Side-chain changes in a minibinder against a Lentzea WXG100 protein

An aspartate stood out among the largely hydrophobic helical residues of this binding site, on a WXG100 family type VII secretion target from Lentzea.

Target sequence: MLNERAQQRYGAFVGAMDFVEELLVPLEKLINSMSEKPGKAGSWRVATPDQLKGYLRTARNDLSTLRDQAKRHEINLKAKEWGA

Starting minibinder, 81 residues: QKNKKLSDDDKFEKMQKKAFKSLFELIIQFIKSMQEQKGKKKTSKKLKKIVKKIEESEDEETEEDFMEILAEVFRILLRII

Predicted starting complex, target first:
């Protein structure tokens, strides 16, 4: 039997993740438009645009994995309380 | 890698924390890089507070705090983008 509280929490969580992933698209465009300036390196403390692309890829991969796991758990989580 | 017998709930919670840390790291690095390239445009004190709270949150294991922080960062990004 579905748990209404768990269902609401699951839906809100998945919705938030979908929304964040949609925002990564314009963020990626901003990162791509930043263009590195080869030979101007003096900012060894901040990520280059290439490094930012790496962080973006990592975040997307982790978010995609999380969403897959949430979908895989969806029926079980809705059928019984989380952690119960 | 001998992480046998992790329950599905445990794996989900660990992946949730991992994904949130990856997202926050991306955002922090993007903000720092944007400040450097654009000459310190407008750095919200609220953003700096959020960055510090994220770095300290490893001491706290509250799912609701992570979701609230994520939502706040999201609102700030919407205003920038």

All structures and changes in binding described here were computed predictions, not measurements.

That aspartate, target D62, met K18 and S22 on the binder's first helix. Along the same helix, binder F12 lay against target F13 and L66, and binder F30 against target L27, L30 and I31. The binder's third helix covered target F19, V20 and L23. Each variant was compared with its parent, the best design up to that point.

1. The changes Q35I/Q37R were made in the binder's first helix, and the predicted outcome was an improvement. The longer arginine kept the glutamine's contact with target M34 and also reached P49, while position 35 had no steady contact before or after. Elsewhere, binder F74 gained target L27 and binder R75 gained target F19. Arginine's reach was a plausible contributor, though neither change was tested alone. Both were carried forward.

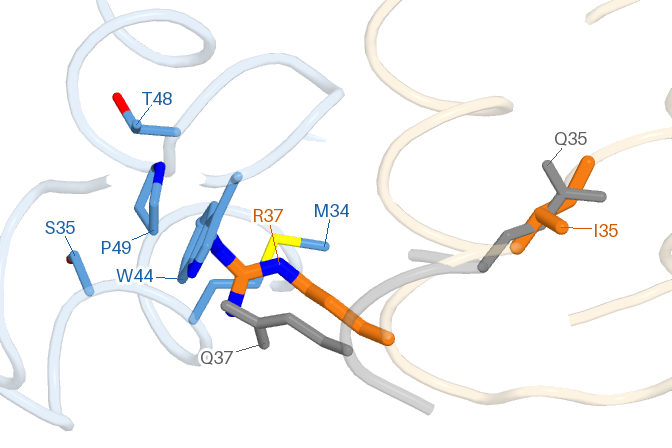
Q37R and Q35I near target M34, W44 and P49, with old side chains in gray, new ones in orange and target residues in blue. In every panel, a dashed line is a polar contact in that particular model; a bond that most other predictions lack is treated as absent in the text.

2. The D9E/L70A variant was predicted to bind about as well as the parent. On the first helix, glutamate preserved the aspartate's charge and its salt bridge to target K80. On the third, alanine only grazed target V20, as leucine had, suggesting that bulk there added little. The parent was retained.

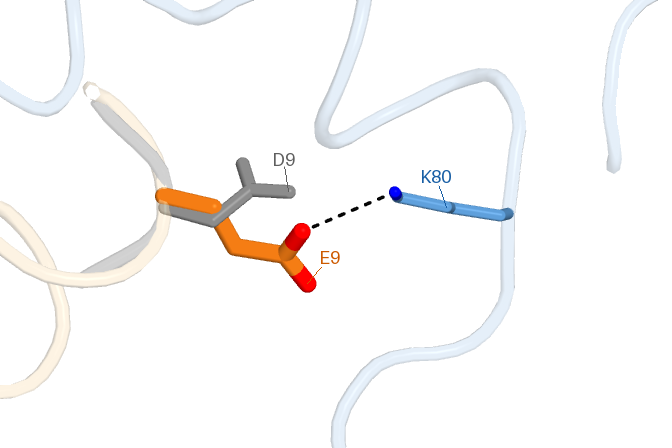
D9E beside target K80.

3. Once F12L/S33E was made, the binder was expected to grip far more loosely than the parent. The variant could not be placed reliably. Binder F12 had nestled among target F13, L66, Q69, A70, L77 and W82, a space leucine might underfill. Binder S33 had skimmed target M34, V46, A47 and L52, where a larger, charged group might fit poorly. Either could have been responsible, and both were dropped.

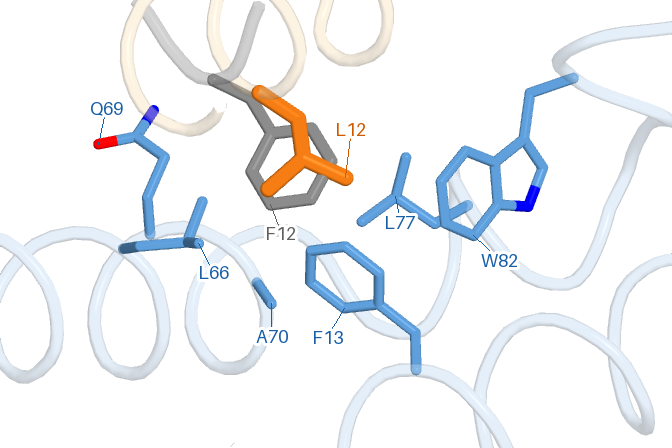
F12L amid target F13, L66, Q69, A70, L77 and W82.

4. When Q16I/A19G was introduced into the first helix, modelled binding weakened. Isoleucine kept the glutamine's contact with target F13 but lost L66. Glycine only brushed target D62 and L66, where alanine had rested, and binder F12 also lost target L66 and L77. Removing the methyl group may have loosened both packing and helix, although its effect was not isolated. Neither change was kept.

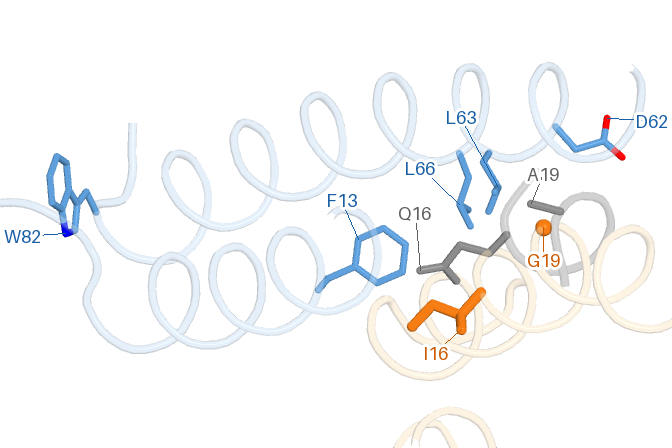
Q16I and A19G with target F13, D62, L63 and L66.

5. With D9I/Q16A introduced, predicted affinity fell. Binder position 9 traded its salt bridge to target K80 for contacts with target A6, R9 and Y10, while alanine at 16 still met target F13 and L66. The binder shifted, and its M15 lost target D62 and T65. The new contacts apparently did not make up for the old arrangement, and the parent stayed.

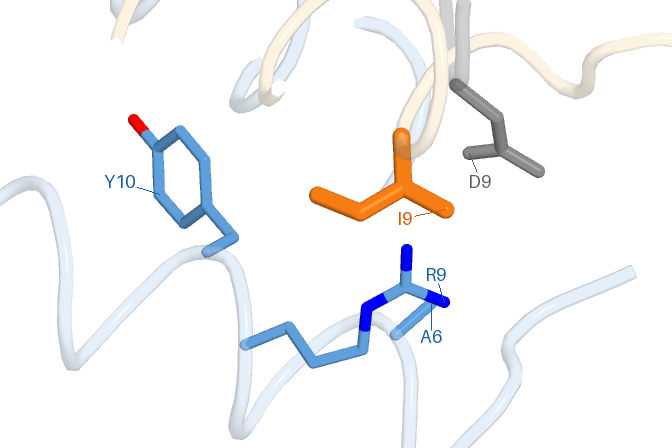
D9I near target A6, R9 and Y10, with the old binder laid onto the new pose.

6. The changes K18Q/E68I were made, and predicted binding was essentially unchanged. Glutamine still lay against target D62 but lacked the lysine's salt bridge, suggesting that the charge pair was dispensable. On the third helix, isoleucine gave up the glutamate's faint contact with target A12 and A16. Neither change was adopted.

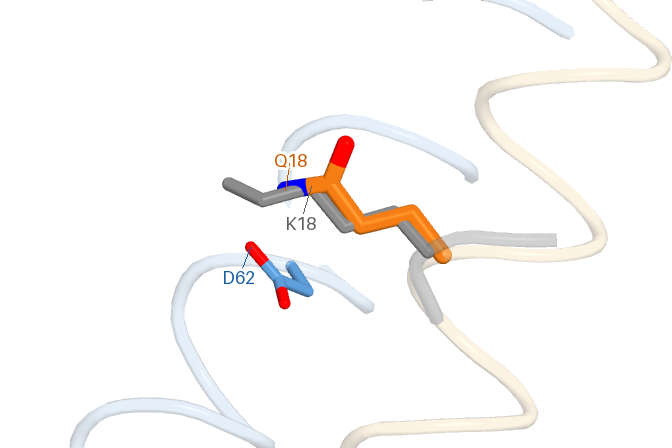
K18Q beside target D62.

7. The E68F/L78W variant was expected to bind about as avidly as the parent. Neither new ring on the third helix found a steady partner. Binder L78's contacts with target L23 and P26 disappeared, as did binder F74's with target L27, so this edge of the interface seemed forgiving. The parent remained.

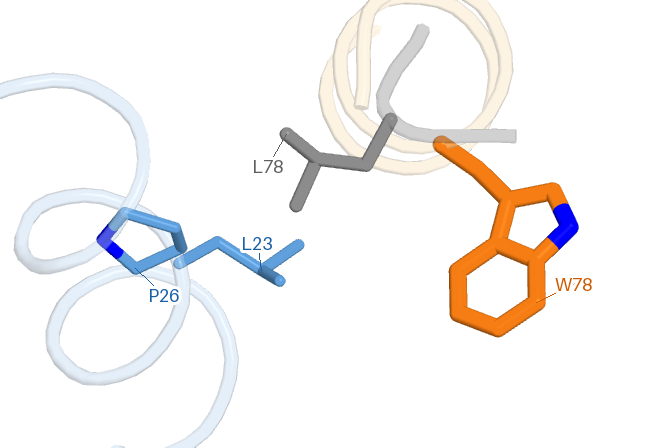
L78W with target L23 and P26.

8. Once E13D/A19Q was made, the modelled grip was far looser than the parent's. No dependable bound arrangement emerged. Binder E13 had made no steady contact, whereas binder A19 had sat against target D62 and L66. Glutamine probably crowded that close approach, though aspartate, a poorer helix former than glutamate, may also have mattered. Both were discarded.

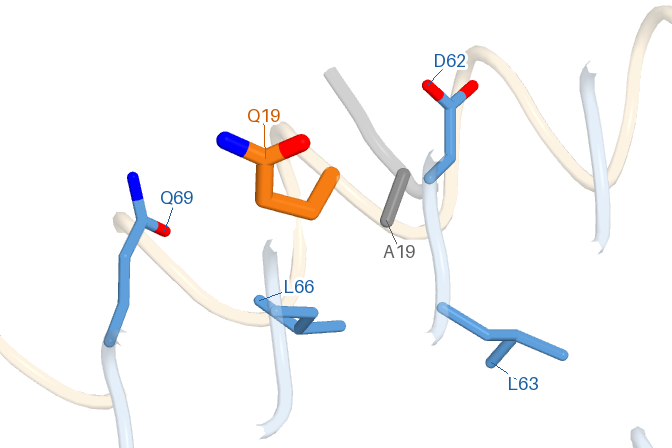
A19Q with target D62, L63, L66 and Q69.

9. When R37E/M67R was introduced, predicted binding weakened. Glutamate at 37 lost target P49 and scarcely reached target M34. On the third helix, methionine had lain across target F13, A16, M17 and V20, while arginine met only target A16 and F19. A charge seemed ill suited to that nonpolar patch, but the two effects could not be separated. The parent was kept.

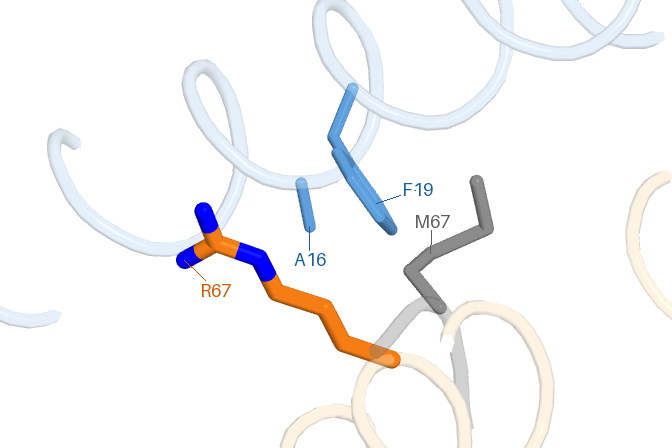
M67R near target A16 and F19, with the old binder laid onto the new pose.

10. With E25V/K32R introduced into the first helix, computed affinity fell sharply. Valine still met target Y55, and arginine lay more fully against target V46 than lysine had. Farther away, binder M67 lost target F13, A16 and M17. The contacts at the changed positions did not explain so large a decline. Neither change was carried forward.

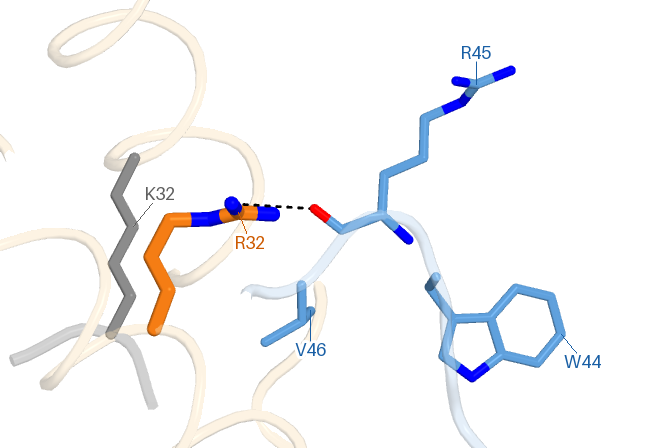
K32R beside target W44, R45 and V46.

11. The changes L23I/E68L were made, with no appreciable predicted effect on binding. On the first helix, leucine had met target V20, L24 and A59, whereas isoleucine met target L63, apparently an even trade of hydrophobic partners. Leucine at binder position 68 found no steady contact. The parent stood.

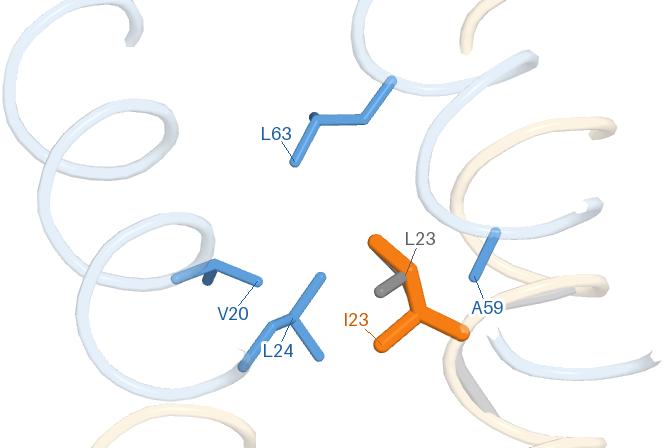
L23I among target V20, L24, A59 and L63.

12. The M34Y/S57I variant was predicted to bind more avidly than the parent. Tyrosine on the binder's first helix rested against the target's own M34, as methionine had. Position 57, on the second helix, had no steady target contact in either form, and binder F74 lost target L27. Aromatic rings often pair well with methionine, but the contacts offered no clear explanation for the gain. Both changes entered the new parent.

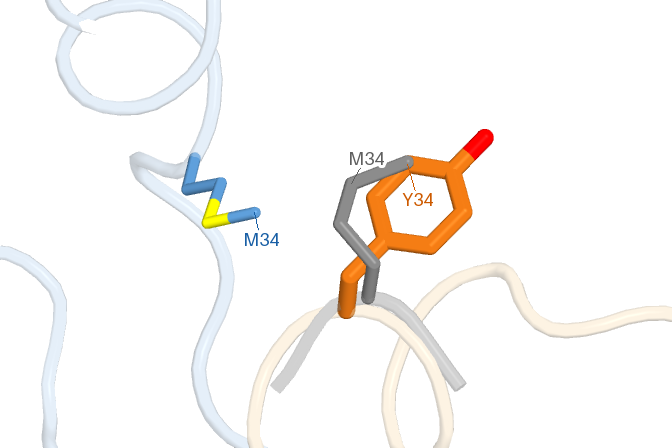
Binder M34Y beside target M34.

13. Once A71G/L77I was made in the third helix, the binder was expected to grip about as tightly as the parent. Glycine kept only a trace of alanine's contact with target F19, which binder R75 also lost, while position 77 stayed off the interface. A new salt bridge from binder E63 to target R9 may have compensated. The changes were not kept.

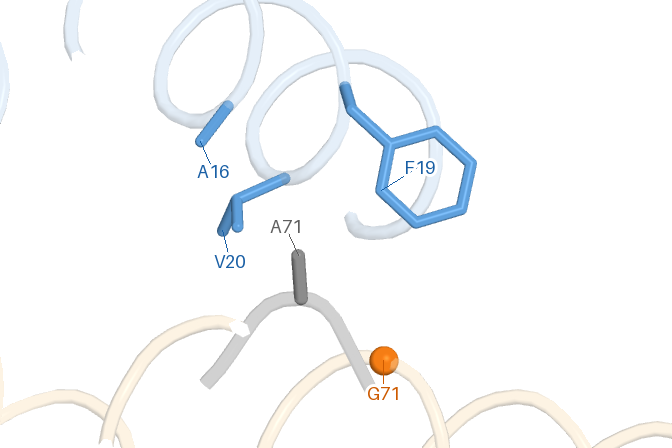
A71G near target A16, F19 and V20.

14. When Q16V/R75I was introduced, modelled binding was left essentially unchanged. Valine preserved the glutamine's contacts with target F13 and L66, while isoleucine lost the arginine's contact with target F19. Binder M67 also lost target F13 and M17, and binder E63 paired with target R9. Glutamine itself therefore seemed unnecessary at 16, a reason for caution in blaming that position for the earlier declines. The parent was retained.

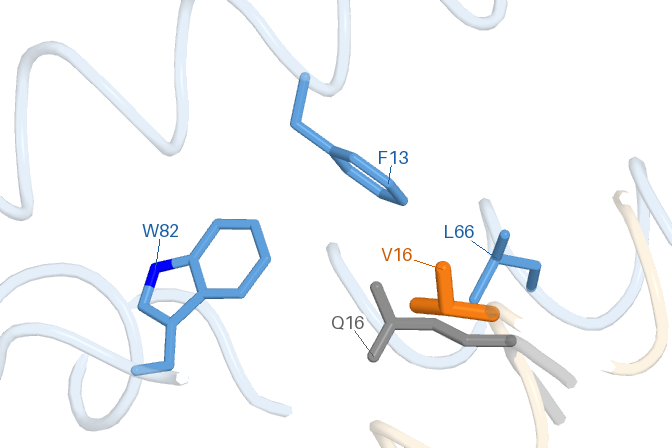
Q16V with target F13, L66 and W82.

15. With F30D/I81L introduced, predicted affinity fell steeply. The variant had no trustworthy placement on the target. Binder F30 had filled a hydrophobic patch of target L27, L30, I31, M34 and L52, where aspartate would remove packing and bury a charge. That seemed a likelier cause than the conservative swap at the binder's C-terminus, beside target L30, though neither was isolated. Both were dropped.

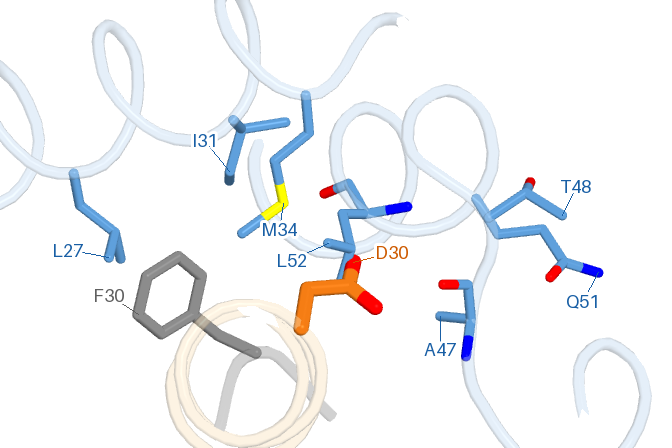
F30D near target L27, I31, M34 and L52, with the variant laid onto the earlier design's pose.

16. The changes K18I/E64N were made, and predicted binding stayed about the same. Isoleucine only skimmed target D62, and asparagine, in the loop before the third helix, let go of target R9. Both original residues had formed salt bridges there. Such pairs may have contributed little because water competes well for exposed charges. The parent stayed in place.

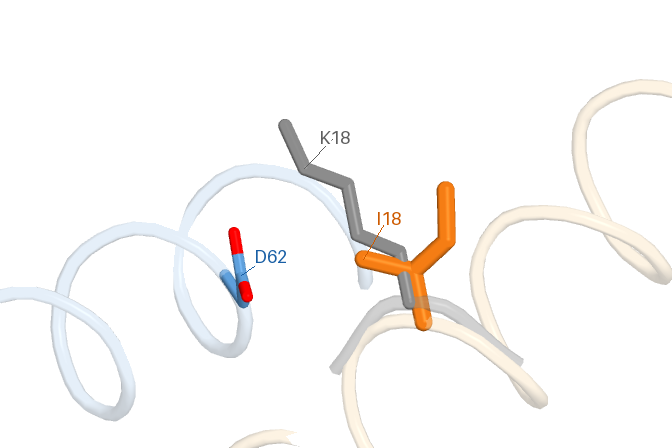
K18I beside target D62.

17. The E63P/L70V variant was predicted to bind more avidly than the parent. Loop position 63 had no steady contact before or after, and valine grazed target V20 just as leucine had. Binder F66 gained target F13, while binder Q16 lost it and binder L23 lost target V20 and L24. Proline may have stiffened the loop and reseated the third helix, but the direct contacts did not explain the gain. Both changes were kept.

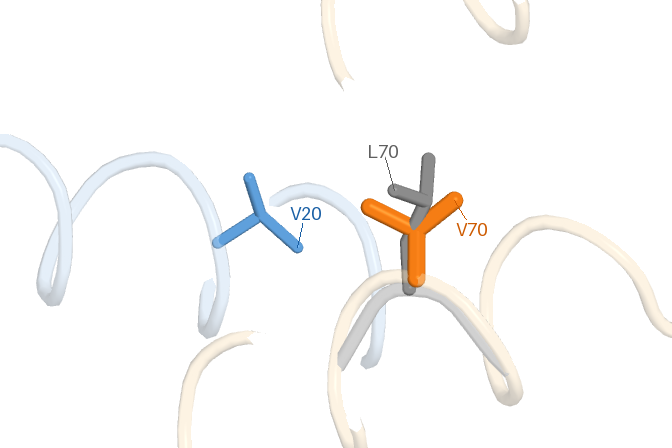
L70V beside target V20.

The best design overall combined M34Y/Q35I/Q37R/S57I/E63P/L70V. It had a confidently modelled interface and was predicted to bind far better than the starting minibinder.

Final sequence: QKNKKLSDDDKFEKMQKKAFKSLFELIIQFIKSYIERKGKKKTSKKLKKIVKKIEEIEDEETPEDFMEIVAEVFRILLRII

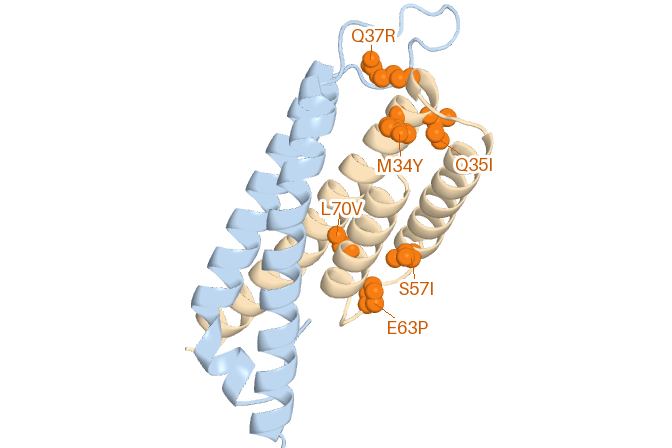
The final complex, with the target in pale blue, the binder in pale orange and side chains that differ from the start as orange spheres.

Against this target, the predictions favored a first helix with two large aromatic anchors: binder F12 by target F13 and L66, and binder F30 by target L27, I31 and L52. Between them, they favored a small alanine at binder position 19 and a hydrophobic residue at 23. Binder M15 and L26 supplied further packing and binder S22 a hydrogen bond to target D62, though none of these was varied. The best design also placed a long arginine at 37, reaching target P49 and the backbone of A47, and nonpolar binder F66, M67 and F74 along the target helix from F13 to L24.

The salt bridges from binder positions 18 and 64 appeared optional, and hydrophobic residues at 68 brought no evident gain. The predictions disfavored variants that shrank an aromatic anchor, enlarged or removed the side chain at 19, placed an acid at 30, 33 or 37, or put arginine at 67, as well as those carrying D9I or E25V/K32R. Because every change came with a partner, each of these preferences remained an inference.